Side-chain substitutions in a minibinder against an AAA domain-containing protein

The target, an AAA domain-containing protein from Actinomycetes, had the sequence MARVLAVANQKGGVAKTTSVSSLGAALTELGQRVLLVDLDPQACLTFSLGLDPDALELSVHDVLLGRLSAGLVVLRTADGSDLLPATIELAGCEAVLLSRTGREHVLRLALAEIVDDYDFVLVDCPPSLGVLTINGLTAADEVVIPLQCETLSHRGVGQLLDTVHDVRRLTNPRLRVRGVLPTLFDGRTAHSRAVLADVAARYQIRVLEPPVARSVRFAEAPGIGRSILTTAARSKGAHAYREHARAIAGLGPTALSGAAAPALLAGRRSRARLIGEGELVGPGRAGERLVAAGLDDLALDDVGLDEVVLDEGDLADDLDDGLVVDDLVDGGLAVDRGGATGVATGSAKAIRQVRAALSRSGR

The starting binder, 75 residues long, had the sequence MKRKRLTEEQYQRRFAILQRLNKVASREYQRAVRMFAKGDEAEGRRALRILKRALRLGRRVSRELWEAYQEQLRE

Predicted starting complex, target first:
Amino acid sequence: MARVLAVANQKGGVAKTTSVSSLGAALTELGQRVLLVDLDPQACLTFSLGLDPDALELSVHDVLLGRLSAGLVVLRTADGSDLLPATIELAGCEAVLLSRTGREHVLRLALAEIVDDYDFVLVDCPPSLGVLTINGLTAADEVVIPLQCETLSHRGVGQLLDTVHDVRRLTNPRLRVRGVLPTLFDGRTAHSRAVLADVAARYQIRVLEPPVARSVRFAEAPGIGRSILTTAARSKGAHAYREHARAIAGLGPTALSGAAAPALLAGRRSRARLIGEGELVGPGRAGERLVAAGLDDLALDDVGLDEVVLDEGDLADDLDDGLVVDDLVDGGLAVDRGGATGVATGSAKAIRQVRAALSRSGR
Amino acid sequence: MKRKRLTEEQYQRRFAILQRLNKVASREYQRAVRMFAKGDEAEGRRALRILKRALRLGRRVSRELWEAYQEQLRE
């Protein structure tokens, strides 16, 4: 049974994305099956995991629009977690979602098919309280609130908690606040500790331990495709995220558990299919399962392209005139229920082949 | 950047087209994977061609809908 954690704060620059990538890597080190969901059109999580958002053809945008099952879009990262990536096109998703009944539930329903392939799902919400964040909170069991401990930082906590209250009442009654995750923390000043104490007292919420200290090591990782757990494995930052991951997984502190480091490395190797060189990471765990389980409703051989009325120019004219693309809709097509037998190994290779071809398509 | 003002009927028609394109994309992705896994290169490439077109058209329709929605908000 997957536990879904939303990581949310409407204020940017609070290390929200770093917290998602680092927590995901730490849970993976513990042998957990982890899915990361990038729900931010800026795609910072996707970029920090080594993917160029501008080169991706498939993203969470396609999933939220109902184009593709989430399992077919999910990618395996170098750290051994899976990623449902974002692109800038996600910014336009709000308009389409707002025209649909059940717009708050779209992510939850999209994830429902694949959540059982994972122990944890971490959702990196955008720095807003709009419909994308509402989808993250509606899909989640718990919310974690990264908080930079500066003078006015706590005011945003109240606004987020009001939104969490509305979500709990209207779309997700099981949603709980796990607590505030102190980030960019400077424990050598009385001010940082006073801010944390004020947040805890004012909002009656837990302050998660340990705080995550400010470190240039976090700023050096973007675009390398790795978390601080790989680039600075012995740092205070890496240690902090390992302790948070152990707490989330229901394990005791590292000092009480002794020397468990070999199990962390083994867990990473046991879950990872190494990302293919260069252009694409490999398919995600859920994608391989969905293809192996068979593909229903496939049989339509002659839809759109047999009635080649459209080229790149014709679509613009068709949309101006209100033309429906009838060649894509018409076809008395037979359902082909060809077996999935003998497809399991070839399916992973076939998925990589299809995704590679899409990346070369241009725009 | 050209902004397109749409009537309600035009908006709903484009939304319906997007939904159909999304179904086509899902179907042809799965078909491409299945055919390539079977070693049927010709049918795999055919499905892939349809998939690429459905994705391209779907992105254009999504962009048109987003621009029309933005225009409504300027009211």

The binder's two helices lay across a largely helical site. On the target, L58, L68, L72, V354 and L358 offered a hydrophobic surface, bordered by the charged E57 and R67, while A95 and V96 formed a second nonpolar patch. An acidic stretch including E307, D311 and D314 lay nearby. All structures and outcomes described here were computational predictions, and none came from an experiment. Each step altered the working design, meaning the best so far, and was compared with it.

Step 1 introduced Y11F/A32G, which ranked far worse and was discarded. Binder Y11 had only grazed target A95 and S99, and binder A32 had grazed target V354. The variant had no reliable pose, and such light contacts did not explain the loss. Glycine may have destabilized the first helix, but its effect could not be separated from removal of the tyrosine hydroxyl.

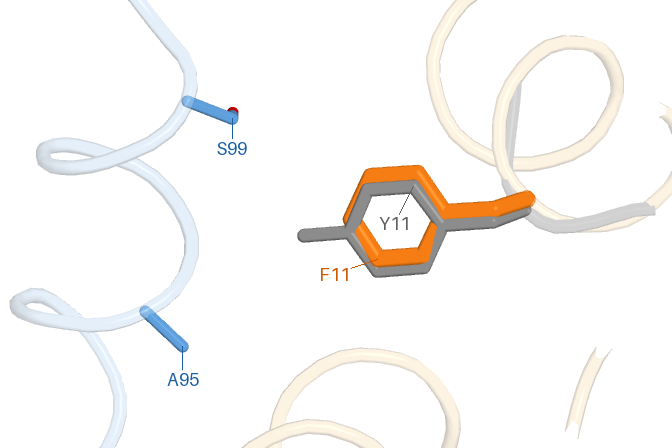
Y11F overlaid on the earlier pose near target A95 and S99, with the old side chain gray, the new one orange and target residues blue. In every panel, a dashed line is a polar contact in that particular model; only those that persist from model to model count as bonds in the text.

In step 2, S62D ranked better and entered the working design. The serine, on the second helix, had hydrogen-bonded to target R67, whereas aspartate formed a salt bridge with it. Pairing a carboxylate with this arginine was the likely benefit, although the pose also shifted and binder K52 gained a hydrogen bond to the backbone of target A357.

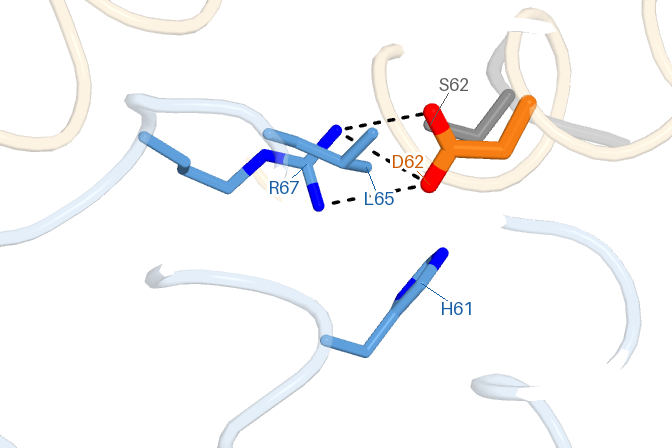
S62D with target H61, L65 and R67.

Step 3, E41Q, also ranked better and was kept. Near the start of the second helix, the glutamate had scarcely reached target Q353. Glutamine hydrogen-bonded to it as the pose adjusted. An amide can both donate and accept hydrogen bonds, which may have made it the more suitable partner.

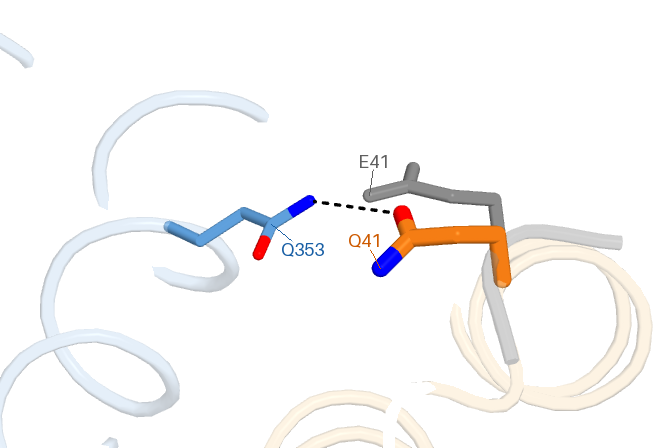
E41Q with target Q353.

Step 4 tried R34S/Q41F, and the pair ranked far worse and was dropped. Binder R34 had made only glancing contact with target L295 and L298, while binder Q41 had supplied the bond to target Q353. No dependable pose emerged. Phenylalanine could not have made that side-chain bond, but the serine may have contributed to the loss too.

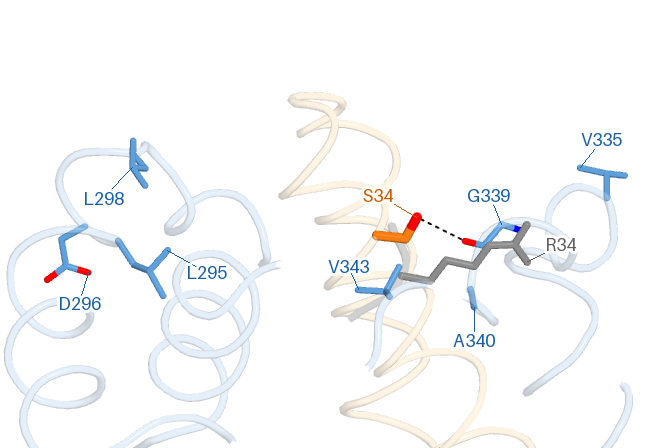
R34S with nearby target residues including L295, D296 and L298.

With Q30N/D62E in step 5, the design ranked better, and both substitutions were carried forward. On the first helix, Q30 had rested against target L298, whereas the shorter asparagine lay against target L295 and hydrogen-bonded to the backbone of target D296. Binder E62 preserved the aspartate's salt bridge to target R67 and its hydrogen bond to target H61, and its longer side chain added packing against target H61 and L65. The pose moved as well, so neither substitution could be credited alone.

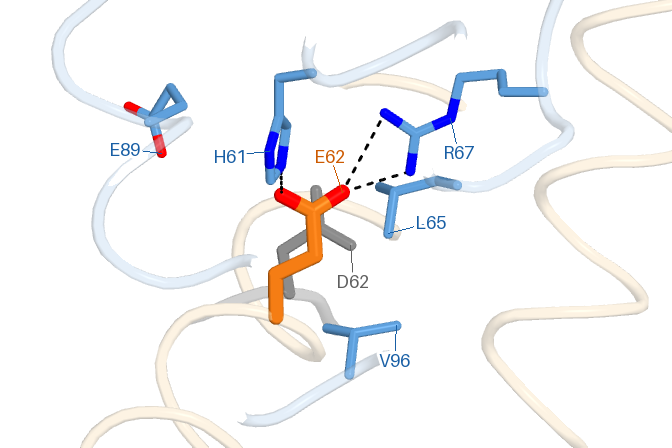
D62E with target residues including H61, L65 and R67.

Step 6, K23R, ranked about the same and was not adopted. The lysine had lain against target L300, but arginine found no lasting partner. The pose shifted, and binder N30 lost its bond to target D296. The ranking evidently tolerated the loss of these contacts.

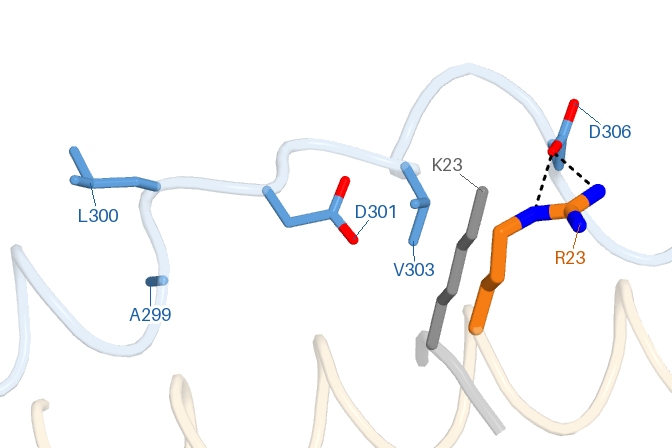
K23R with target residues including L300, D301 and D306.

Step 7 made I17R/S26A, which ranked better and became the working design. Binder I17 had packed against target V308 and E312. Arginine instead lay along target E307 and formed salt bridges with it and with target D311 and D314. In the shifted pose, binder R20 also paired with target E307. Binder position 26 only brushed target R67, L68 and L298, before and after. Charge complementarity was a plausible explanation, though alanine's preference for helices might also have helped.

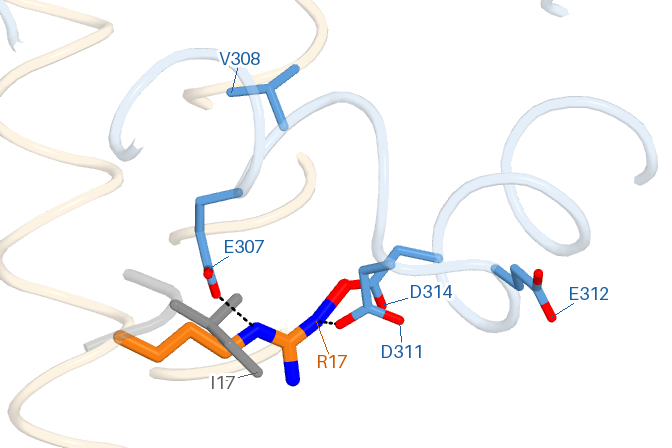
I17R with target E307, V308, D311, E312 and D314.

The ranking was essentially unchanged by E64Q in step 8, so the glutamate stayed. Neither side chain at this second-helix position held a steady contact with the target. Other contacts came and went, including a loss of the salt bridge between binder R17 and target E307, without an evident net effect.

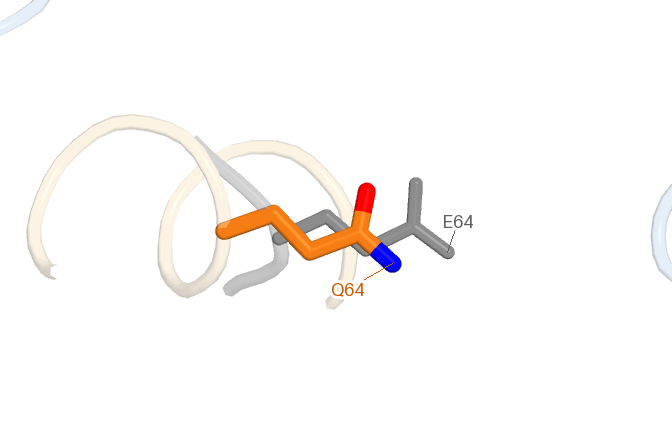
E64Q, with no target residue close enough to be drawn.

In step 9, R27M/R45W ranked worse and was set aside. Binder R27 had packed against target L298 and L300, which methionine touched only lightly. Tryptophan at binder position 45 reached target A357, where arginine had had no steady partner. However, the pose shifted, separating binder R17 from target E307 and breaking the bond from binder N30 to target D296. The new hydrophobic contact apparently did not offset the combined losses.

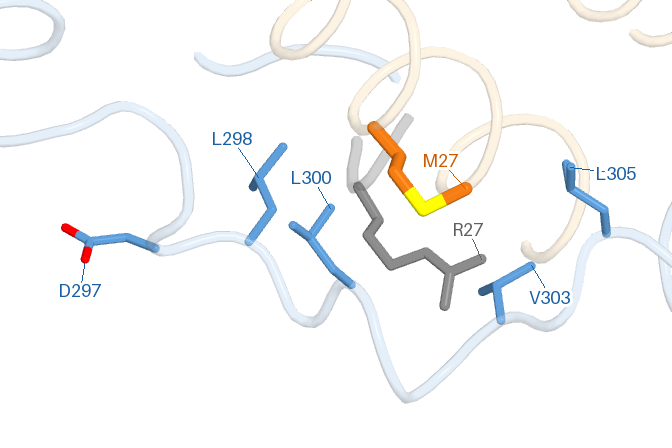
R27M with target residues including D297, L298, L300 and L305.

Step 10 brought A26F/G39F, which ranked far worse and was rejected. Binder A26 had sat at the edge of contact with target R67, L68 and L298, and G39, in the loop between the helices, had skimmed target G342. The variant could not be placed reliably. Either ring might have lacked room, and replacing glycine might have strained the turn.

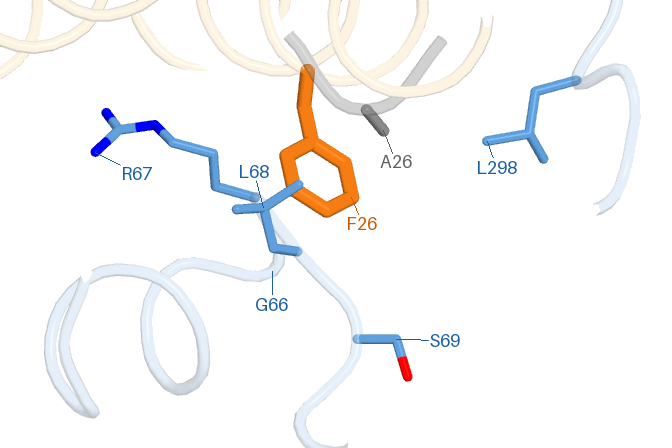
A26F overlaid on the earlier pose near target residues including R67, L68 and L298.

R14K/W66Y, in step 11, ranked level with the working design and was not kept. Binder position 14 had no steady target contact with either residue. Tyrosine at binder position 66 covered target G92 and A95 as tryptophan had, suggesting that either aromatic ring suited this patch.

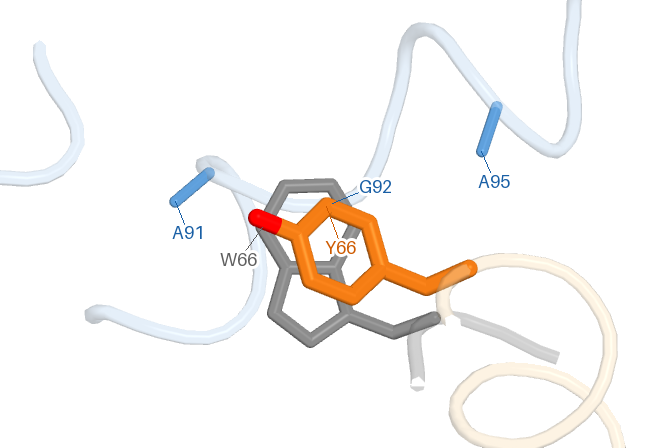
W66Y with target A91, G92 and A95.

Step 12 tested R45Q/R60E, which ranked about the same and left the working design in place. Binder R45 had lacked a steady partner, and glutamine merely grazed target Q353. Reversing the charge at binder position 60 removed a salt bridge to target D314, so that bridge appeared dispensable in this combination.

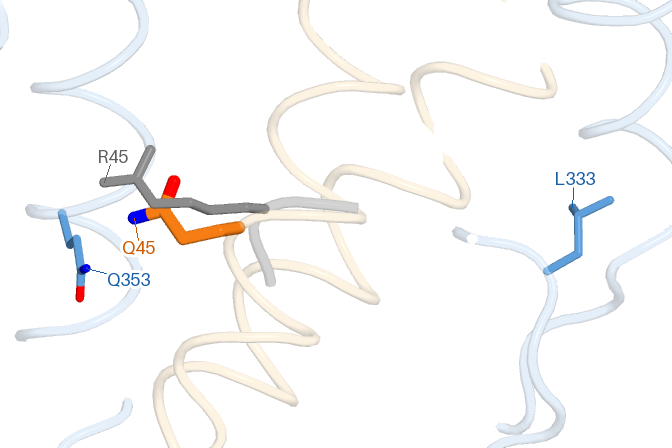
R45Q with target L333 and Q353.

The G39S/L51W variant of step 13 ranked far worse and went no further. Binder L51 had packed against target L358, with binder G39 lightly touching target G342, and no trustworthy pose remained afterward. Tryptophan may have crowded the hydrophobic contact. Both variants lacking G39 fared badly, consistent with a need for glycine in the turn, but each also carried a bulky substitution elsewhere.

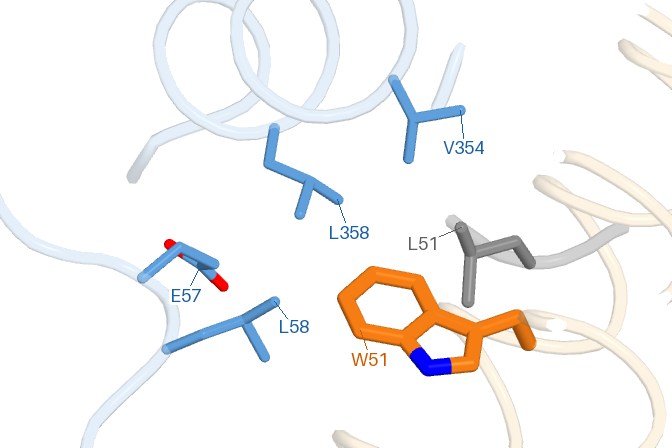
L51W with target E57, L58, V354 and L358.

In step 14, Y29A ranked worse, and the tyrosine was retained. From the first helix it had packed against target L58, L68, L72 and V354 and hydrogen-bonded to the backbone of target L72. Alanine barely reached target L68 and L72. The pose shifted, and binder R17 and R20 lost their bridges to target E307. The tyrosine therefore seemed both to fill the hydrophobic surface and to help position the helix.

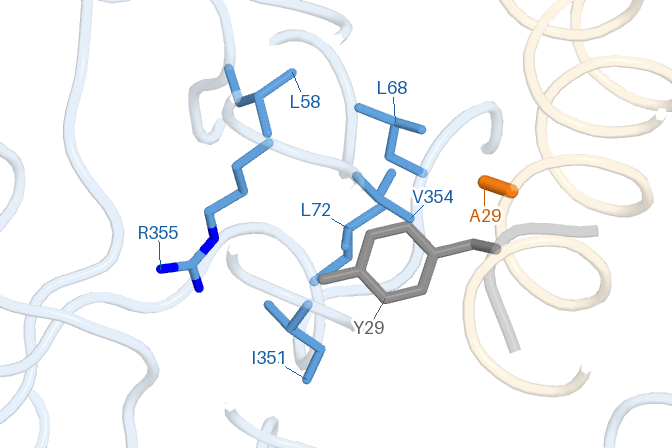
Y29A with target residues including L58, L68, L72 and V354.

The best design overall came from step 7 and carried I17R/S26A/Q30N/E41Q/S62E relative to the start. It ranked far better than the starting binder and had a confidently predicted interface. Its sequence was MKRKRLTEEQYQRRFARLQRLNKVAAREYNRAVRMFAKGDQAEGRRALRILKRALRLGRRVERELWEAYQEQLRE

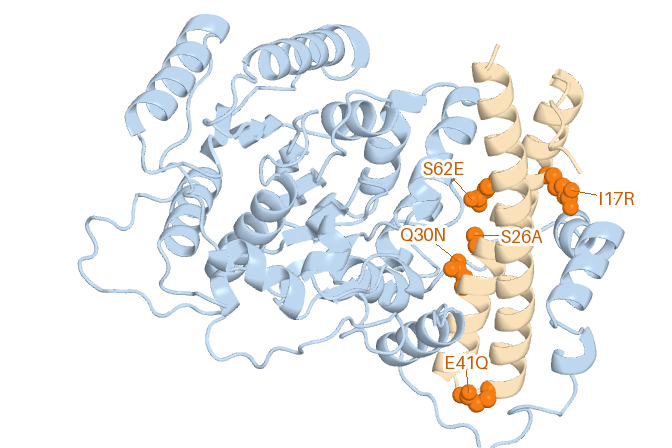
The whole final complex, with the target pale blue, the binder pale orange and side chains that differ from the start as orange spheres.

The predictions favored a hydrophobic center with matched polar contacts around it. Binder Y29 supplied a large ring and a hydrogen bond among the target's leucines, supported in the model by nonpolar V33, F36, L48, L51 and L55. Single substitutions supported an acidic side chain at binder position 62, facing target R67, and glutamine at 41, facing target Q353. Arginine at 17, beside the target's acidic stretch, and asparagine at 30, beside its D296 backbone, were favored as members of pairs. Either tryptophan or tyrosine served at 66. The predictions argued against shrinking Y29 and, less certainly because the substitutions were paired, against replacing G39, putting glycine at 32, or placing bulky aromatic rings at binder positions 26, 41 and 51.